Client: How does a nanobody grip a patch that mixes exposed backbone, opposite charges and greasy leucines? That is the problem posed by this site on a bacterial ferredoxin.

The target sequence is: MPEHPNKHIRAAIAYALDHGWTVRRAGPRAHTWGRLYCALRDRTGCARAVYSTPKNPEDHAKDIRRAVDRCPHHLL

The starting nanobody is: DVQLQESGGGLVQAGGSLRLSCAASGSLSGFRITGWWRQAPGKEREFVARIKRGRDPGLADSVKGRFTISIDSAENTLALQMNRLKPEDTAVYYCFAITDDLYWGQGTQVTVSS

Computed backbone of the complex, before any changes:
């Protein structure tokens, strides 16, 4: 199961998973790496795209963590 | 695939107790997180309690001290012990399990009368 190539983004994904989010990898031809979905996984729940090669990977990782922290569907 | 089925719901007087069980078709030992949500009529689903693999349980503030969550690995079941029940605990209770994906049970009704 291939991990994200960037260490900061890998850590942010791990943080999301520990908070009950799930990940869906993009297909082999997609420009994104995948998507993260919060614990209330439906169209009304939180979701965040994860890019393969973002312009600023550390900022992208911070955005992921922030989305997890601000999500009202916490599993504590 | 994980299939989840809740049982143990029912009608109980305020101050009473109920024990909910959630049977899983797949091994709960492979889950990252498992727990309970509830939904009262006309309201959003509300987190109740969860267990993370290898971690202490987490409970919502509204149920701390009254509810206890546990796993019986031999029976492959998740349990929710509910004590000192209040009318505001009335809801459909859903068990959930998170592996690579999220699975929900169909729910069991808990009704607490005053």
């Amino acid at each position: 199961m291939p991990e994200h190539p960037n260490k900061h983004i890998r850590a942010a994904i791990a943080y999301a998973l520990d908070h009950g989010w799930t990940v869906r990898r993009a297909g082999p031809r997609a420009h994104t790496w995948g998507r993260l979905y919060c614990a209330l996984r439906d169209r009304t729940g939180c979701a965040r795209a994860v890019y393969s090669t973002p312009k600023n990977p550390e900022d992208h990782a911070k955005d992921i963590r922030r989305a997890v922290d601000r999500c009202p569907h916490h599993l504590l | 695939d994980v299939q989840l089925q809740e049982s143990g719901g029912g009608l109980v007087q305020a101050g009473g107790s109920l024990r909910l069980s959630c049977a899983a078709s797949g091994s709960l030992s492979g889950f990252r997180i498992t727990g309970w949500w509830r939904q009262a009529p006309g309201k959003e689903r509300e987190f109740v309690a969860r267990i993370k693999r290898g971690r202490d349980p987490g409970l919502a503030d509204s149920v701390k001290g009254r509810f206890t969550i546990s796993i019986d690995s031999a029976e492959n079941t998740l349990a929710l012990q509910m004590n000192r029940l209040k009318p505001e605990d009335t809801a459909v209770y859903y068990c959930f399990a998170i592996t690579d994906d999220l699975y929900w049970g169909q729910g069991t009704q808990v009704t607490v009368s005053s």

Consultant: Each feature needs a different partner: hydrogen bonds, countercharges or nonpolar surface. The site includes the target's helical Leu17 and Asp18, a loop carrying Ala39 and Arg41, and a tail ending in Leu75 and Leu76. Numbering is sequential along each chain, rather than by an antibody scheme. All structures and binding outcomes here are computed, with no measurements behind them.

Client: Give me a verdict on Ile33Phe+Thr99Tyr: tighter, looser or the same binding?

Consultant: Tighter, by prediction, so this mutant becomes the parent. In CDR1, Ile33 rests against only the target's Leu75, whereas Phe33 also reaches Asp18, His19 and Gly20. The binder's Arg55 loses its salt bridge to target Asp18, and CDR3 position 99 has no lasting contact before or after. The broader ring plausibly fills space between helix and tail, though neither edit is tested alone.

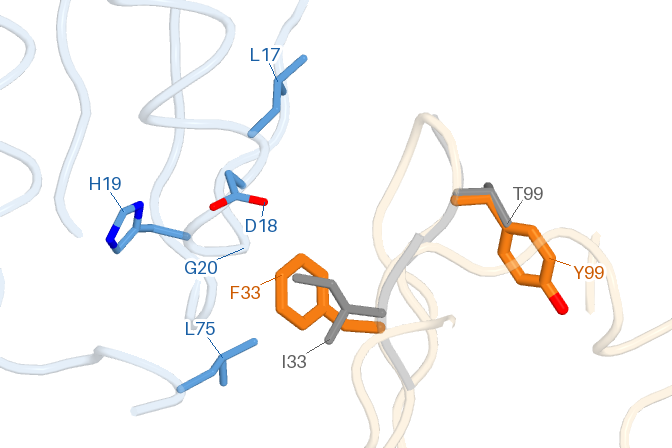
Ile33Phe+Thr99Tyr, with old side chains gray, new ones orange, and target residues including Asp18, His19, Gly20 and Leu75 blue. These views use one predicted model apiece and draw its polar contacts as dashes; a bond that most other predictions lack is treated as absent in the text.

Client: Will Arg50Lys+Leu59Val let the binder engage the target more strongly?

Consultant: No, less strongly in the model, and the parent stays. In CDR2, Arg50 hydrogen-bonds to the backbone of target Leu75 and Leu76 and leans on Leu75, while Lys50 merely grazes them. Binder position 59 only brushes Leu76 either way. Lysine keeps the charge, so arginine's reach and branched hydrogen-bond donors may be what matters.

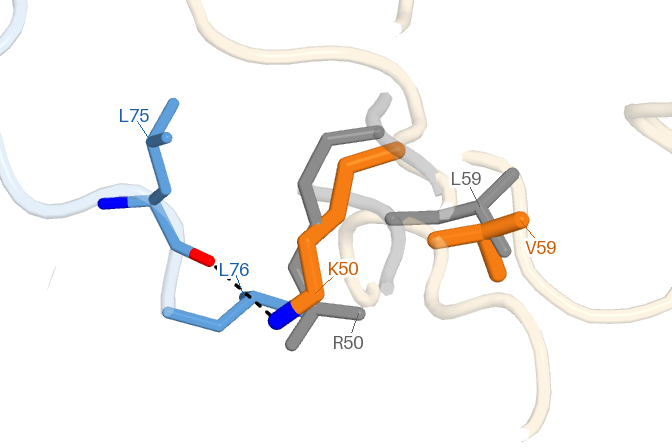
Arg50Lys+Leu59Val beside target Leu75 and Leu76.

Client: Does Lys52Arg+Asp100Asn cost us anything in binding?

Consultant: Yes, much predicted binding is lost, and the mutant has no reliable placement. The parent's CDR2 Lys52 forms a salt bridge and a backbone hydrogen bond with target Asp18, while CDR3 Asp100 skims target Thr22 and Val23. Arginine may fit poorly there, but removing the aspartate's charge could also contribute.

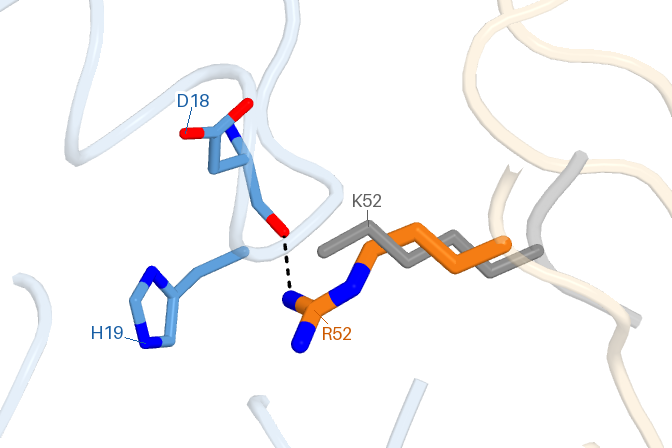
Lys52Arg with target Asp18 and His19.

Client: Is the effect of Arg50Asp+Gly58Val on affinity positive, negative or null?

Consultant: Strongly negative, as computed, with no trustworthy pose. Aspartate is short and cannot donate the hydrogen bonds that binder Arg50 offers the tail, and the target's terminal carboxylate may repel it. Valine also adds branched bulk at CDR2 Gly58, which has no steady contact in the parent.

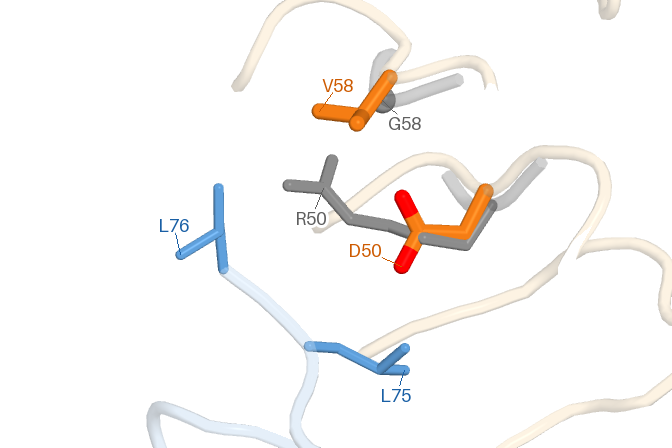
Arg50Asp+Gly58Val with target Leu75 and Leu76.

Client: Would Gly58Asp+Leu59Ser be a gain or a loss for binding?

Consultant: A predicted loss. Neither new CDR2 residue holds onto the target, and Leu59's faint touch on target Leu76 disappears. Packing shifts elsewhere: binder Phe33 trades target Leu75 for Leu76, which binder Arg50 also picks up and Phe47 releases, while binder Trp37 leaves target His73. Polar replacements may unsettle the nonpolar tail.

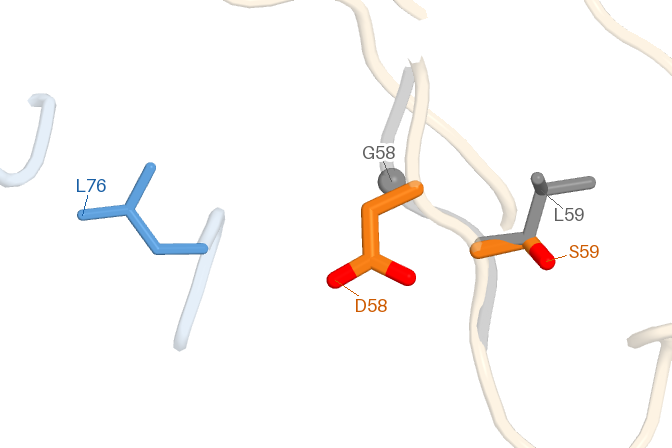
Gly58Asp+Leu59Ser near target Leu76.

Client: In which direction does Arg32Asp+Asp101Asn push binding?

Consultant: Sharply downward in the prediction, leaving no credible complex. CDR1 Arg32 lies against target Leu17 and hydrogen-bonds to the backbone of Leu17 and Trp21. CDR3 Asp101 pairs with target Arg24 and Arg41. The edits remove both the donors and the countercharge, and either loss could be responsible.

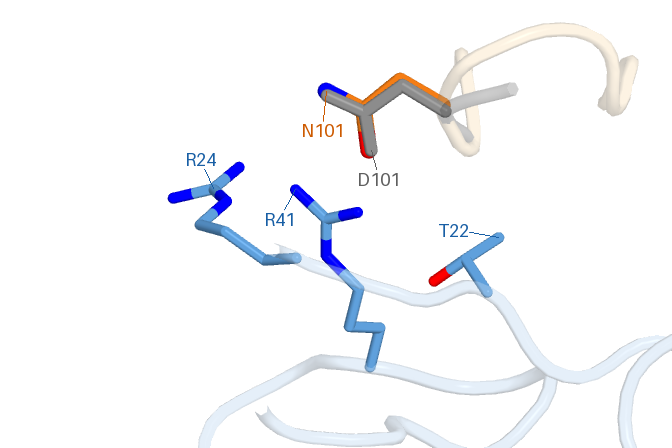
Asp101Asn laid onto the parent's pose, with target Thr22, Arg24 and Arg41.

Client: What is the verdict on Gly58Ala+Leu102Thr: tighter, looser or the same?

Consultant: Tighter, as modelled, and both edits enter the parent. In CDR2, Ala58 settles against target Leu76, where glycine makes no steady contact. In CDR3, Leu102 only skims target Thr22, Ala39, Leu40 and Arg41, whereas Thr102 packs against Arg41. A methyl group seems to suit the tail, and a compact polar residue the loop, but the credit cannot be divided.

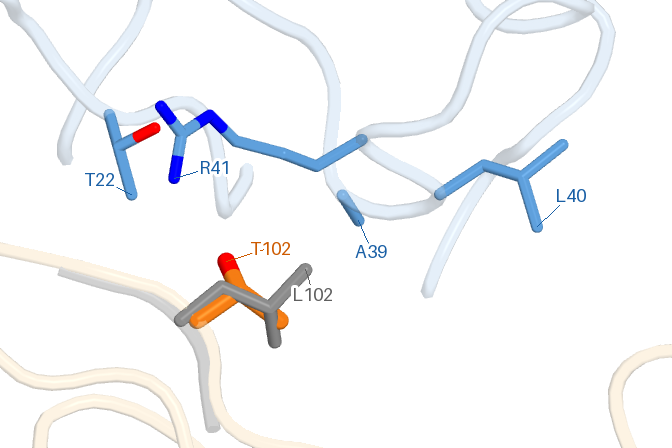
Leu102Thr among target Thr22, Ala39, Leu40 and Arg41.

Client: Will Leu59Tyr+Ile98Asn make the binder engage more strongly?

Consultant: No, far less strongly by prediction, with no dependable pose. CDR3 Ile98 covers target Gly20 and Ala39, small residues with no side-chain partner for an amide. Burying asparagine there is probably costly, although the larger tyrosine could also disturb target Leu76, which binder Leu59 just brushes.

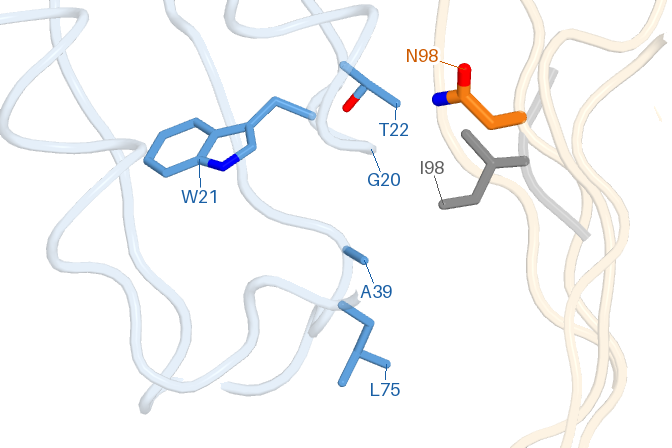
Ile98Asn with target Gly20, Trp21, Thr22, Ala39 and Leu75.

Client: Does Arg32Leu+Lys52Asn cost any binding?

Consultant: Yes, the computed loss is large, and the binder's position becomes uncertain. Leucine cannot reproduce Arg32's hydrogen bonds to the target backbone at Leu17 and Trp21, and neutral asparagine cannot replace Lys52's salt bridge to target Asp18. Together they presumably release the helix end.

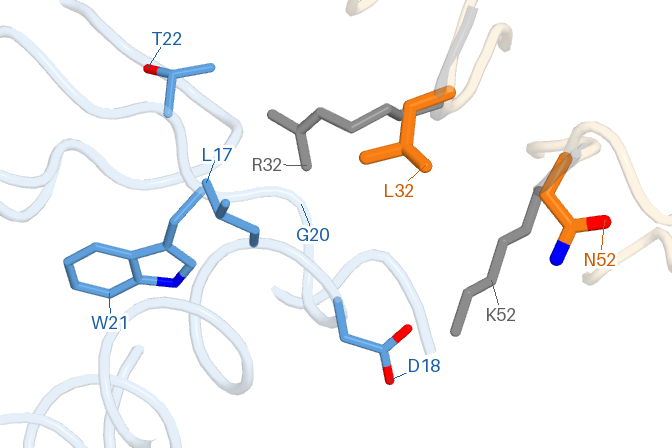
Arg32Leu+Lys52Asn laid onto the parent's pose, with target Leu17, Asp18 and Trp21.

Client: Is Asp101Arg+Thr102Asp positive, negative or null for affinity?

Consultant: Very negative in the model, and no convincing pose emerges. In the parent, Asp101 forms salt bridges with target Arg24 and Arg41, and Thr102 rests on Arg41. Arginine at binder position 101 would face like charges, and an aspartate next door apparently cannot compensate.

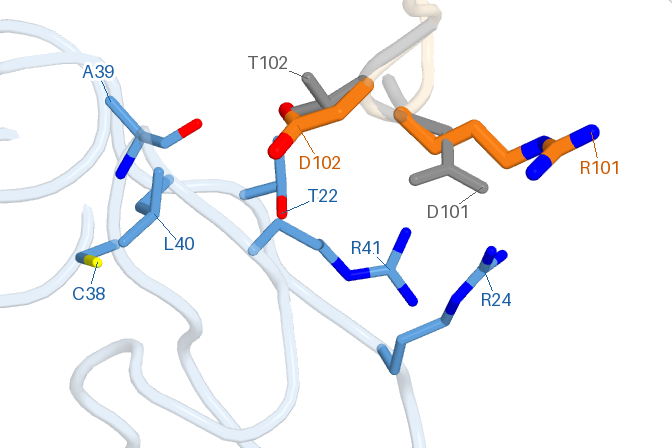
Asp101Arg+Thr102Asp laid onto the parent's pose, with target Arg24, Ala39 and Arg41.

Client: Would Thr34Val+Pro57Ile be a gain or a loss?

Consultant: A predicted gain, and this mutant is the new parent. Neither CDR1 position 34 nor CDR2 position 57 has a steady target contact before or after, so their own contacts do not explain it. Elsewhere, binder Thr102 gains a hydrogen bond to the backbone of target Ala39, perhaps through a shift in loop shape.

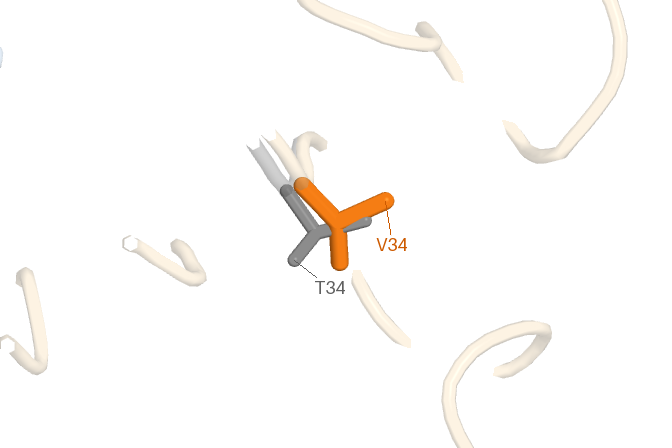
Thr34Val, with no target residue close enough to be drawn.

Client: Which way does Ile98Trp+Thr102Leu push binding?

Consultant: Steeply downward, as computed, without a reliable complex. Tryptophan may be too large for Ile98's place over target Gly20 and Ala39. Leucine replaces a threonine that now hydrogen-bonds to target Ala39 and packs against it and Arg41. Earlier parents dock with Leu102, which makes tryptophan the likelier suspect.

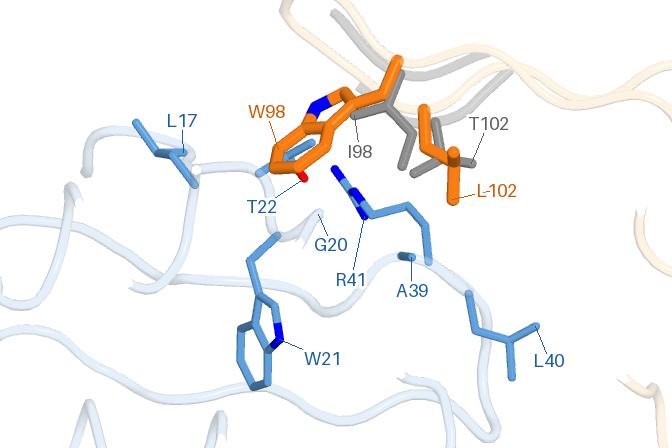
Ile98Trp+Thr102Leu laid onto the parent's pose, with target Gly20, Ala39 and Arg41.

Client: Your verdict on Lys52Met+Asp100Glu: tighter, looser or unchanged?

Consultant: Much looser, by prediction. Met52 hardly reaches target Asp18, giving up lysine's salt bridge, hydrogen bond and packing. Glu100, like Asp100, only grazes target Thr22 and Val23. Binder Phe33 also loses target His19, and binder Thr102 its packing against target Arg41. Methionine is about lysine's size, which points to the missing charged tip.

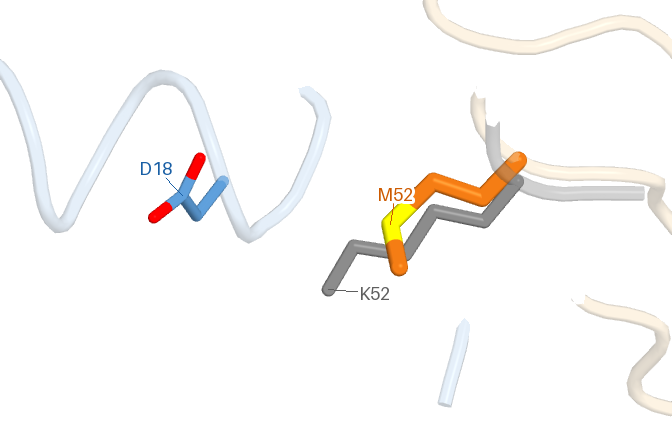
Lys52Met beside target Asp18.

Client: Will Phe96Ser+Ile98Arg give stronger engagement?

Consultant: No, much weaker engagement is expected, and the pose is unresolved. Framework Phe96 supports target Leu75, while binder Ile98 covers target Gly20 and Ala39. A small hydroxyl and a long charged chain probably dismantle this nonpolar surface.

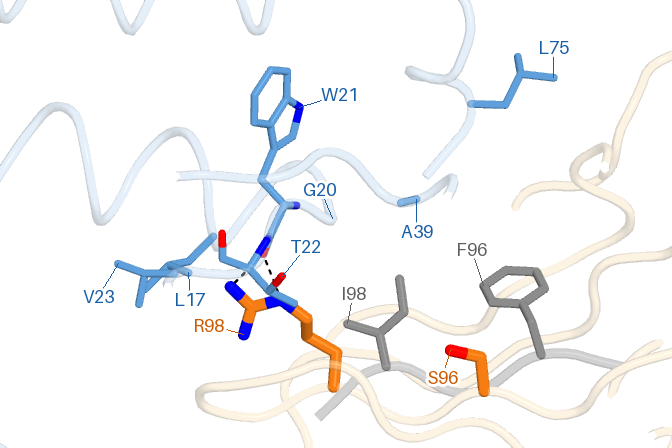
Phe96Ser+Ile98Arg with target residues including Gly20, Ala39 and Leu75.

Client: Is there a binding cost to Phe33Lys+Ile98Leu?

Consultant: Yes, a heavy predicted cost, with no secure placement. Lysine puts a charge where the binder's ring spans target Asp18, His19, Gly20 and Leu75, and the nearby acid apparently does not rescue it. Leucine looks milder, but its different branching could also spoil the fit over target Gly20 and Ala39.

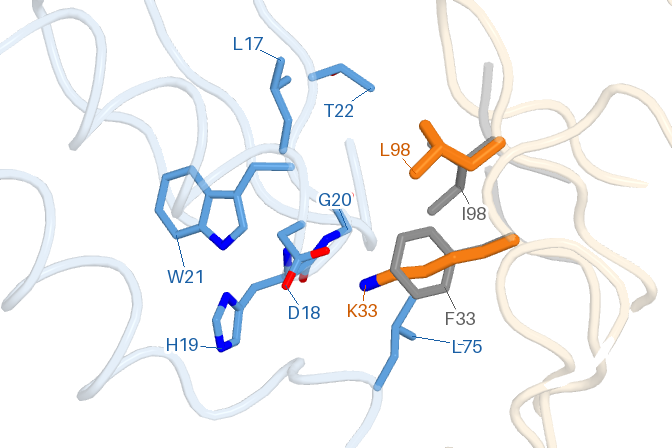
Phe33Lys+Ile98Leu laid onto the parent's pose, with target Asp18, His19, Gly20 and Leu75.

Client: Is the effect of Arg50Ser+Arg53Asn positive, negative or null?

Consultant: Strongly negative for modelled affinity. Ser50 keeps a backbone hydrogen bond to target Leu75 but not Leu76, which also slips from binder Phe47. In CDR2, the parent's Arg53 forms a salt bridge with target Asp18, whereas Asn53 has no persistent contact. The hold seems to weaken at both tail and helix.

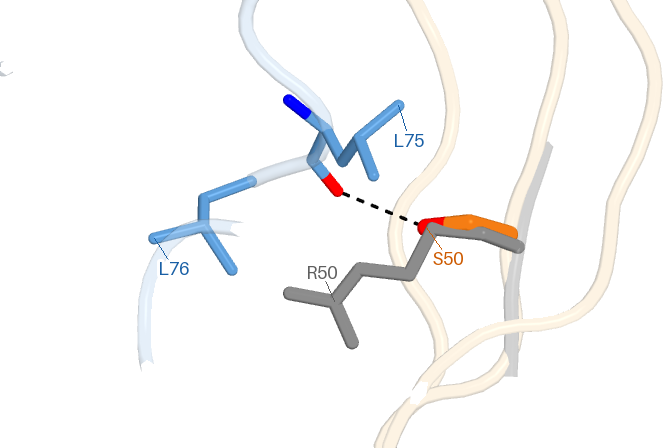
Arg50Ser with target Leu75 and Leu76.

Client: Would Arg32Lys+Arg50Leu bring a gain or a loss?

Consultant: A large computed loss, with no believable pose. Both arginines hydrogen-bond to target backbone, Arg32 at Leu17 and Trp21, and Arg50 at Leu75 and Leu76. Leucine's side chain has no donor, and lysine may not span the same acceptors.

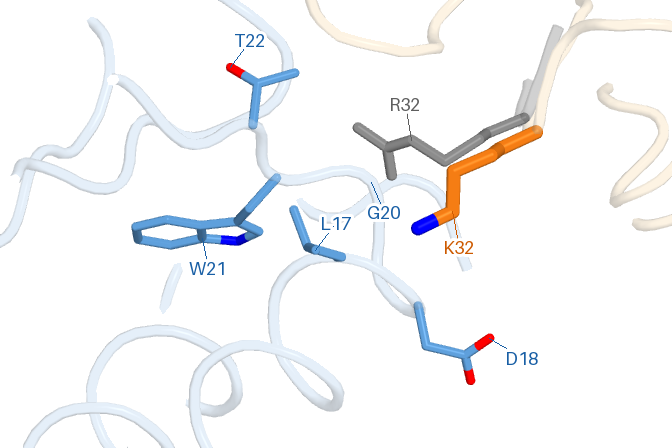
Arg32Lys with target residues including Leu17 and Trp21.

Client: In which direction does Arg50Lys+Arg53Lys move binding?

Consultant: Far downward, by prediction. Lys53 retains the salt bridge to target Asp18, but Lys50 hydrogen-bonds only to target Leu76, dropping Leu75. Binder Lys52 loses its backbone bond to Asp18, and binder Ala58 its packing against Leu76. Conserving charge appears insufficient when the geometry changes.

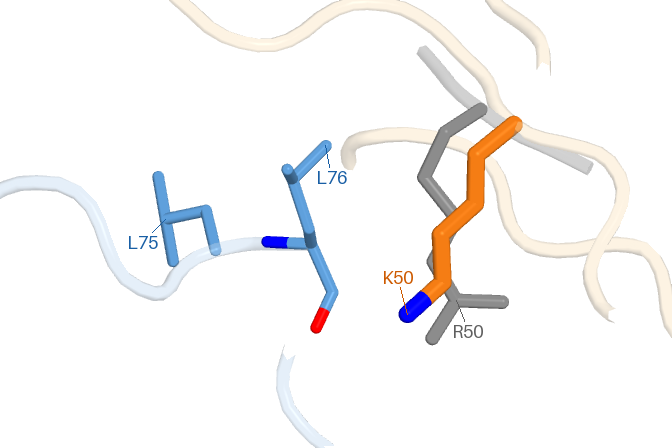
Arg50Lys beside target Leu75 and Leu76.

Client: Which design comes out best overall?

Consultant: The parent carrying Ile33Phe+Thr34Val+Pro57Ile+Gly58Ala+Thr99Tyr+Leu102Thr. Its predicted binding is far better than the starting design's, with moderate confidence in the interface.

Its sequence is: DVQLQESGGGLVQAGGSLRLSCAASGSLSGFRFVGWWRQAPGKEREFVARIKRGRDIALADSVKGRFTISIDSAENTLALQMNRLKPEDTAVYYCFAIYDDTYWGQGTQVTVSS

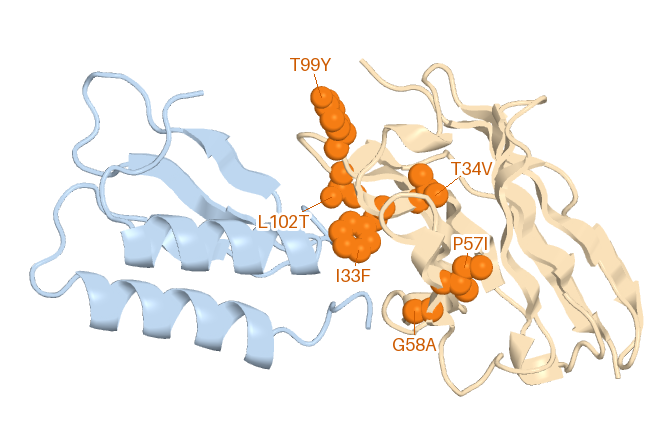
The whole final complex, target pale blue and binder pale orange, with side chains that differ from the start as orange spheres.

Client: So what does this target want from a binder?

Consultant: At the target's helix end, the predictions favor binder Arg32 bonding to backbone, with Lys52 and Arg53 meeting target Asp18. An aromatic ring at binder position 33 links that region to the tail, and Ile98 fits over target Gly20 and Ala39. For the tail leucines, they favor the binder's nonpolar Trp37, Phe47, Phe96 and small Ala58, with Arg50 holding the backbone. At the target's Ala39 to Arg41 loop, they favor acidic Asp101, compact Thr102 and framework Trp104, which rests on target Leu40.

Because the edits come in pairs, individual preferences remain inferences. Still, the predictions argue against stripping or reversing those charges, putting polar groups into the nonpolar surface, or reshaping position 98. Even exchanges between lysine and arginine appear only in mutants expected to bind less well.